# A nanobody against a Terriglobia transcriptional repressor

The target is a transcriptional repressor from Terriglobia, possibly a single domain of it: MTKESFHVQSRNTRQKEAIRTAFLTEDRPLSPEETLNYAQEQVEGISIATIYRNISTLVEERWLTPVDIPGESTRYEVAGKGHHHHFRCNSCGKVFEMPGCGINGSNKPKLPRGFRATSHEFFLFGLCPSCK

The starting nanobody, numbered sequentially along its chain: DVQLVESGGGLVQPGGSLRLSCAASGDISSFVVLGWYRQAPGKQRELVATILGNYNTEYADSVKGRFTISRDNAKNTVYLQMNSLRPEDTAVYYCNAMKLGPNGPVDEYWGQGTLVTVSS

Every structure and every effect on binding described here is a computational prediction, not a measurement.

## Around the target's Ile48 and Arg53

We begin with M98F. The binder's Met98, in CDR3, rests against the target's Ala49 and Arg53. The mutant is a far poorer predicted binder, and it has no reliable placement on the target. A rigid ring probably cannot settle where the flexible methionine does.

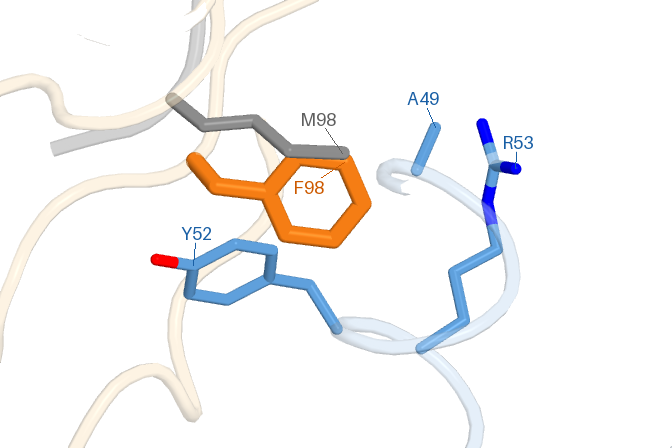
M98F near the target's Ala49, Tyr52 and Arg53, with the old side chain gray, the new one orange and target residues blue. Each close-up shows one of several predicted models, with close polar atoms joined by dashes; a bond that most other predictions lack is treated as absent in the text.

Back on the starting design, we try E58W in CDR2, where Glu58 hydrogen-bonds to the backbone of the target's Ile48. Predicted binding falls sharply, and no dependable complex emerges. Tryptophan likely adds too much bulk while giving up the carboxylate that makes the bond.

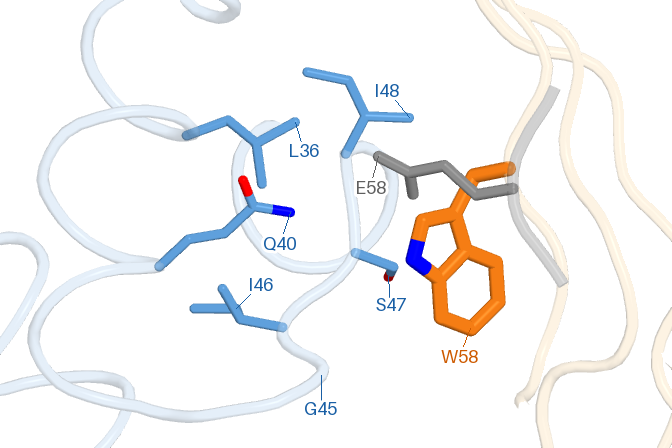
E58W beside the target's Leu36, Gln40 and Gly45 through Ile48.

Also in CDR2, L52Q replaces a leucine lying against the target's Glu33 and Ile48. This is a better predicted binder and becomes the running best. Gln52 keeps both neighbors and hydrogen-bonds to Glu33, so an amide seems to suit the edge of an acidic group. Elsewhere, the binder's Glu58 settles against Ser47 and Ile48, and its Val106 backbone bonds to the target's Ser56.

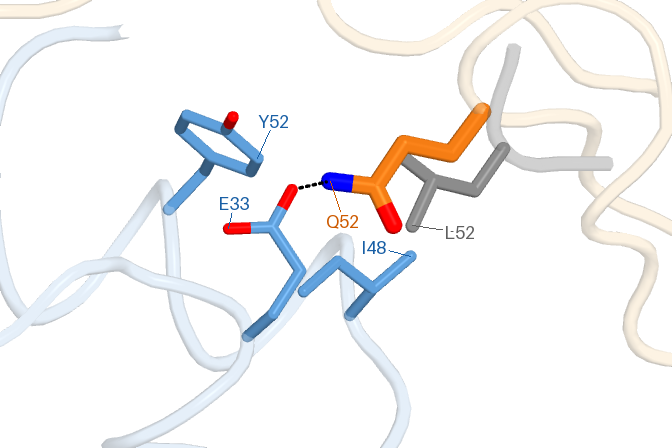
L52Q with the target's Glu33, Ile48 and Tyr52.

With Gln52 in place, E58R reverses the charge of the glutamate touching the target's Ser47 and Ile48. The mutation is predicted to diminish binding. Arg58 only grazes Leu36, and the binder's Gln52 and Glu108 lose packing against Glu33 and Arg53, respectively. Arginine donates hydrogen bonds, whereas the Ile48 backbone presumably needs an acceptor.

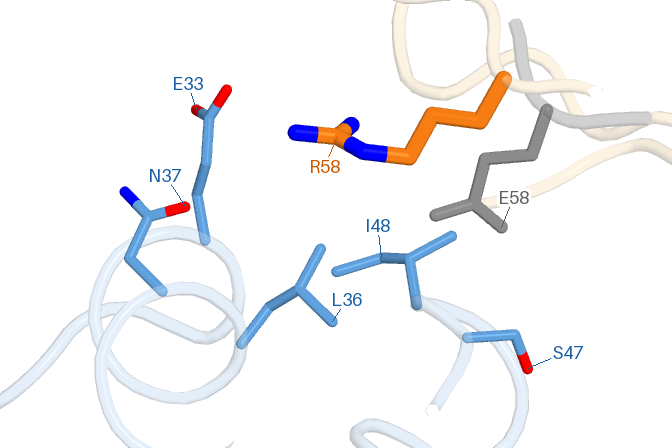
E58R among the target's Glu33, Leu36, Asn37, Ser47 and Ile48.

V106L enlarges a CDR3 valine that touches the target's Tyr52 and Ser56. Predicted binding is about the same, so the running best stands. Leucine keeps the backbone bond to Ser56 and reaches Arg53, but the Gln52 bond to Glu33 disappears, and the binder's Pro105 leaves Val59 and Glu60. Gains and losses may cancel.

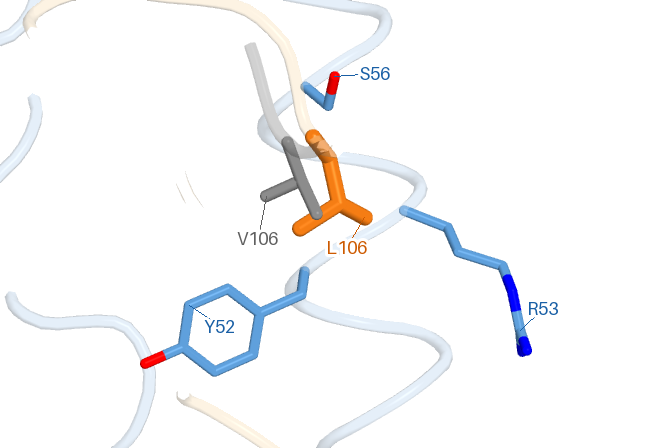
V106L against the target's Tyr52, Arg53 and Ser56.

The next design pairs E58D with E108K. Glu58 holds the target's Ile48 backbone, while Glu108, in CDR3, forms a salt bridge with Arg53. Together they make a much poorer predicted binder, whose position is uncertain. Aspartate may be too short and lysine may repel Arg53, but we cannot separate the effects.

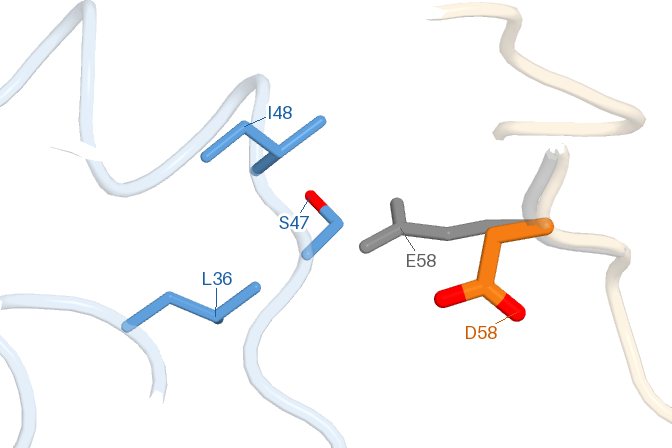
E58D near the target's Leu36, Ser47 and Ile48, laid onto the earlier design's pose.

Q52I changes the glutamine that bonds to the target's Glu33 and touches Ile48. It is predicted to diminish binding greatly, leaving no trustworthy model of the complex. Isoleucine cannot make that bond, but neither could the original leucine, so branching close to the backbone may be an added problem.

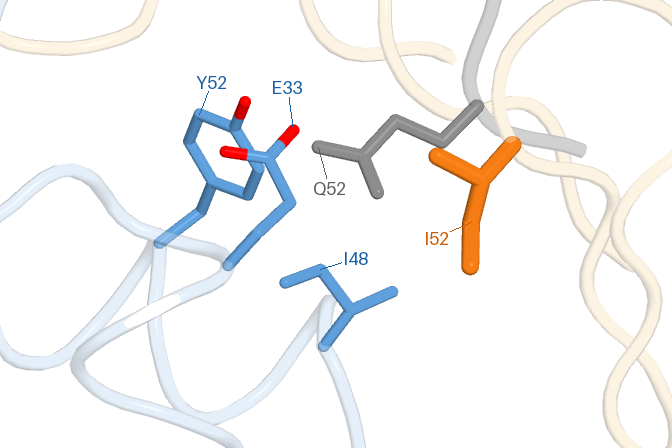
Q52I with the target's Glu33, Ile48 and Tyr52.

M98R puts a charge in place of the methionine beside the target's Ala49 and Arg53. We get a far poorer predicted binder with no settled orientation. Repulsion from Arg53 is plausible, and together with the phenylalanine result, this suggests a site for a slim, uncharged side chain.

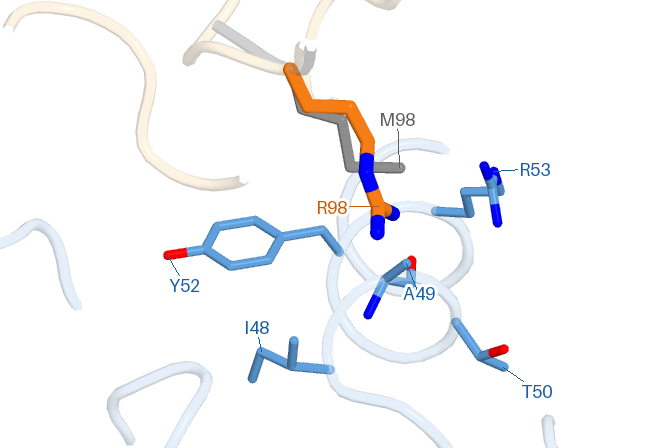
M98R near the target's Ile48, Ala49, Thr50, Tyr52 and Arg53, laid onto the earlier design's pose.

Now V32P comes with E58N. Val32, in CDR1, leans on the target's Tyr52, and Glu58 contacts Ser47 and Ile48. Predicted binding drops steeply, and the binder cannot be placed with confidence. Proline could distort CDR1, or asparagine could fall short of the Ile48 backbone, or both.

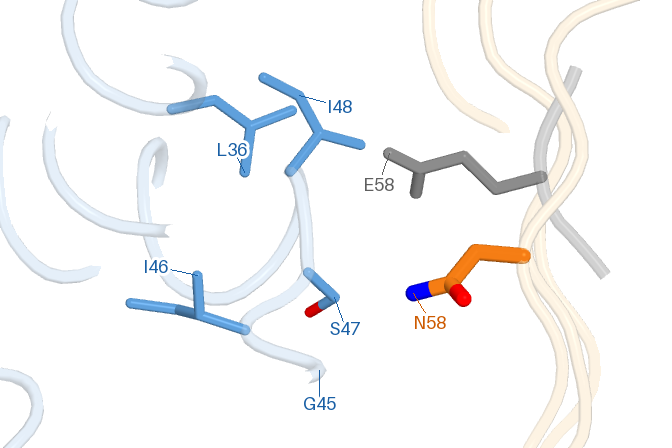
E58N beside the target's Leu36 and Gly45 through Ile48.

E58Y, on its own, offers an aromatic ring in place of the glutamate bonded to the target's Ile48. It is a much poorer predicted binder. Tyr58 lies against Gly45 and Ser47 and bonds to the Gly45 backbone, while the binder's Pro105 loses Glu60. A bond in a different place apparently does not replace the one to Ile48.

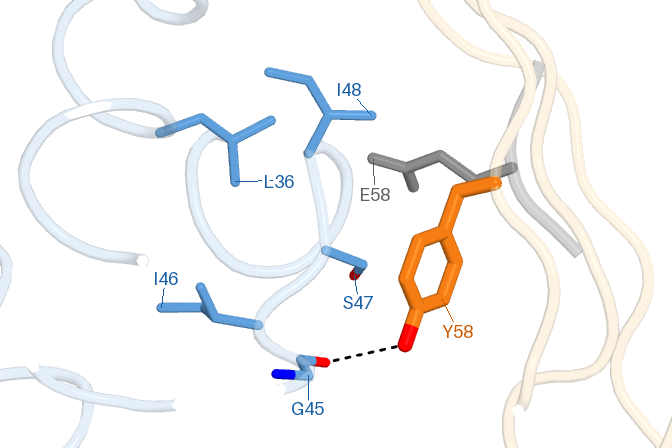
E58Y beside the target's Leu36 and Gly45 through Ile48.

## The CDR3 loop and the target's Tyr52, Val59 and Tyr76

G104Y adds a large side chain where the binder's glycine only skims the target's Val59 and Tyr76. Predicted binding hardly moves, and we keep the glycine. Tyr104 reaches Pro66 and Asp68, hydrogen-bonding to the latter, but the binder's Pro105 loses Val59 and its Val106 loses Tyr52. The loop seems to trade old contacts for new.

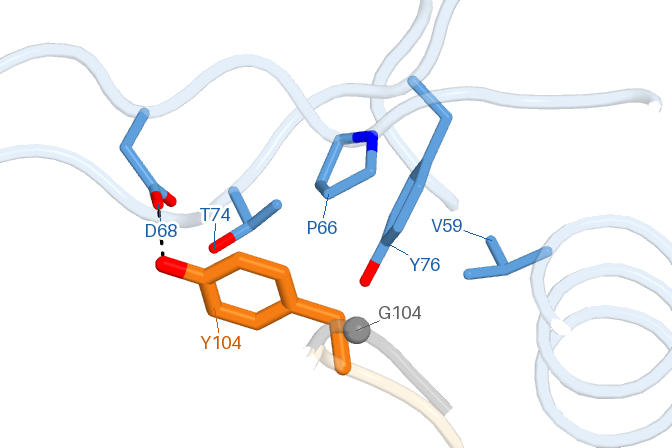
G104Y among the target's Val59, Pro66, Asp68, Thr74 and Tyr76.

L100Y alters a CDR3 leucine in faint contact with the target's Thr74 and Tyr76. The mutation is predicted to diminish binding severely, and no convincing complex forms. Although leucine touches little, there may be no room here for a long, rigid ring.

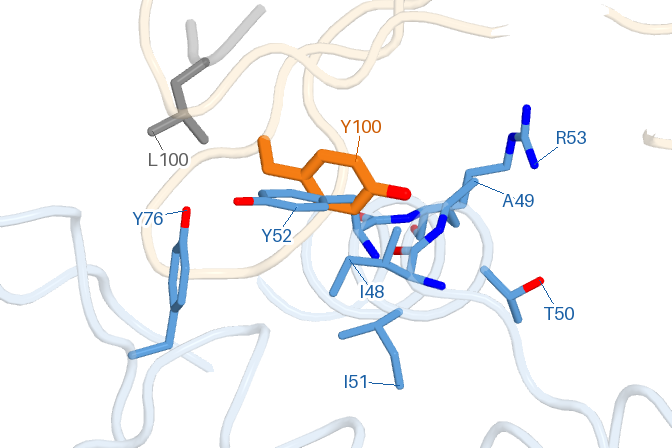
L100Y near the target's Ile48 through Arg53 and Tyr76, laid onto the earlier design's pose.

L100F tests the ring without its hydroxyl, again replacing the leucine near the target's Thr74 and Tyr76. This design is a poorer predicted binder, though less drastically so. Phe100 meets the target's Tyr52, while the binder's Pro105 loses Val59. Either ring may displace the loop, with the hydroxyl adding to the cost.

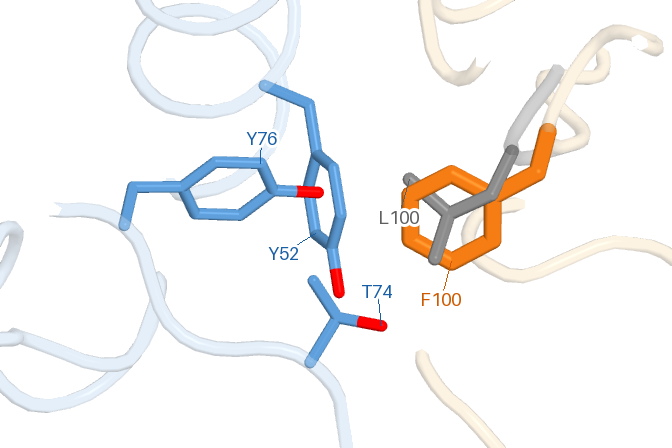
L100F with the target's Tyr52, Thr74 and Tyr76.

Next, V32P is combined with G104L, changing the valine on the target's Tyr52 and the glycine near Val59 and Tyr76. The result is a far poorer predicted binder, with no credible docking. Position 104 tolerated tyrosine and both proline-bearing designs fare badly, so suspicion falls on Pro32, although it is never tested alone.

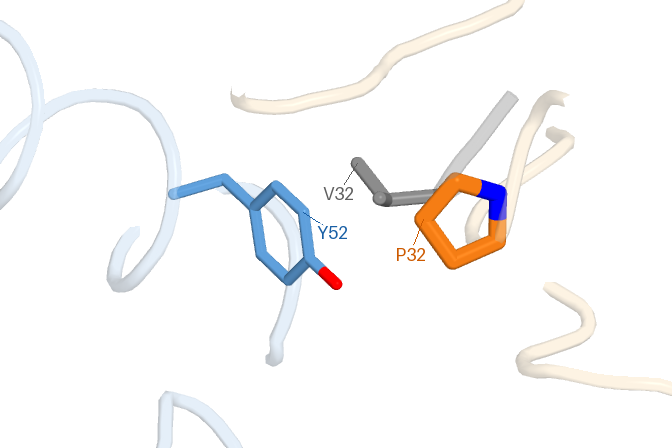
V32P beside the target's Tyr52.

G101L and N103S come together in CDR3. Gly101 has no lasting contact with the target, and Asn103 just brushes Val59 and Pro66. The pair is predicted to boost binding and joins Gln52 in the running best. Leu101 stays clear of the target and Ser103 keeps the same faint contacts, but the binder's Gly104 backbone now bonds to Tyr76. The loop may have changed shape, and neither mutation can be credited alone.

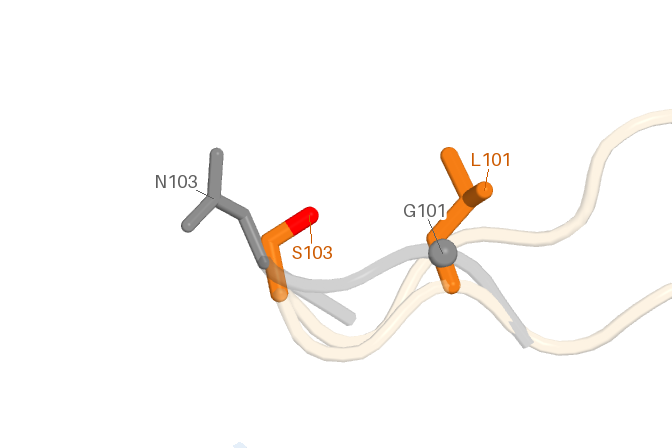
G101L and N103S, with no target residue close enough to be drawn.

On that design, S103T and E108R change the serine near the target's Val59 and Pro66 and the glutamate paired with Arg53. Predicted binding suffers heavily, and the arrangement of the complex becomes unreliable. As with Lys108, a positive charge facing Arg53 is the likely cause, though threonine may contribute.

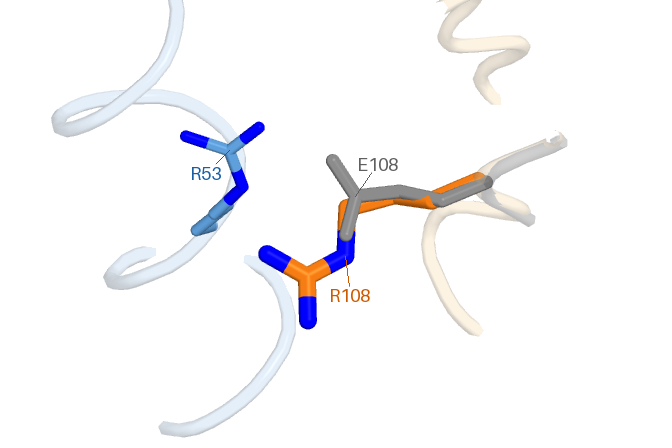
E108R facing the target's Arg53, laid onto the earlier design's pose.

P105T replaces the CDR3 proline resting on the target's Ser56, Val59 and Glu60. This gives a better predicted binder, and we carry it forward as the running best. Thr105 touches Ser56 and Val59 but not Glu60, so the contacts do not explain the gain. Removing the proline ring may let the loop relax.

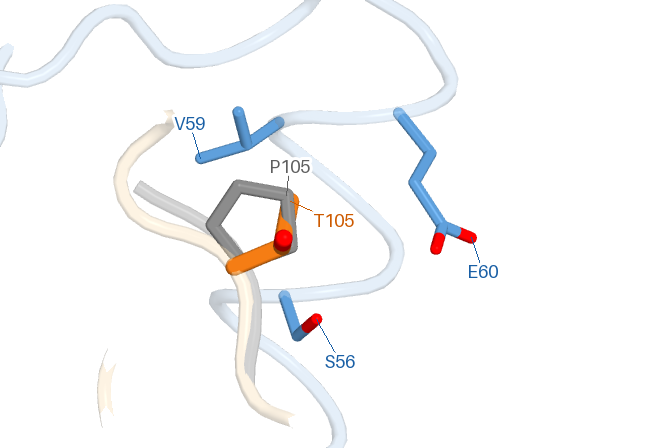
P105T against the target's Ser56, Val59 and Glu60.

V32I and G53S modestly enlarge the binder's Val32, on the target's Tyr52, and its Gly53, a CDR2 residue with no regular target contact. Predicted binding is essentially unchanged, and neither is kept. Ile32 still touches Tyr52 and Ser53 finds no steady partner, so the extra atoms appear to add little.

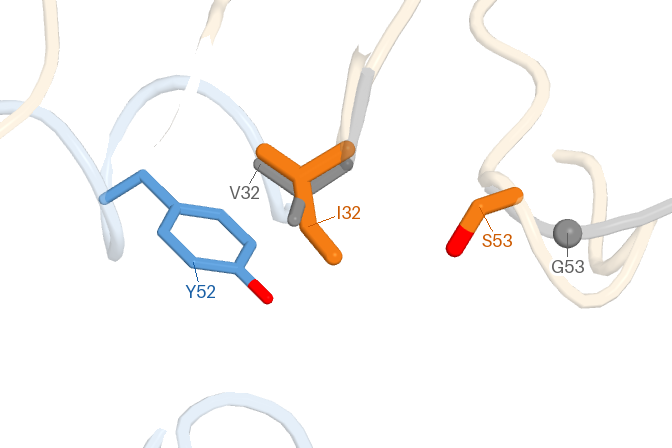
V32I and G53S, with the target's Tyr52.

## The whole interface

The best design carries L52Q, G101L, N103S and P105T. It is a far better predicted binder than the start, with a confidently modelled interface.

Its sequence is: DVQLVESGGGLVQPGGSLRLSCAASGDISSFVVLGWYRQAPGKQRELVATIQGNYNTEYADSVKGRFTISRDNAKNTVYLQMNSLRPEDTAVYYCNAMKLLPSGTVDEYWGQGTLVTVSS

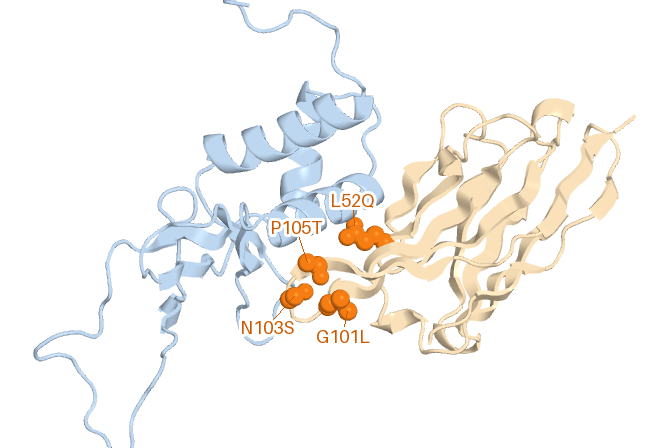
The whole final complex, with the target pale blue, the binder pale orange and the side chains that differ from the start as orange spheres.

So what does this target want? The predictions favor compact hydrophobic side chains around its Ile48 and Tyr52: the binder's Val32, Val33 and Val106 all touch Tyr52, and Val33 also meets Ile48. The target's Arg53 is held by slim, uncharged Met98, a hydrogen bond from framework Tyr37 and a salt bridge from Glu108. Its Glu33 is best served by the amide of Gln52.

Along CDR3, the predictions favor Thr105 against the target's Ser56 and Val59, with backbone hydrogen bonds from Gly104 to Tyr76 and from Val106 to Ser56. They also favor Leu101 and Ser103 as a pair, and keeping Glu58: it is not among the final model's main contacts, yet every design that replaces it is a poorer predicted binder.

They argue against positive charges facing Arg53, aromatic rings at binder positions 58, 98 and 100, isoleucine at 52 and, less certainly, proline at 32. Larger side chains at 104 and 106 can reach more of the target, but bring no predicted gain when neighboring contacts are lost in exchange.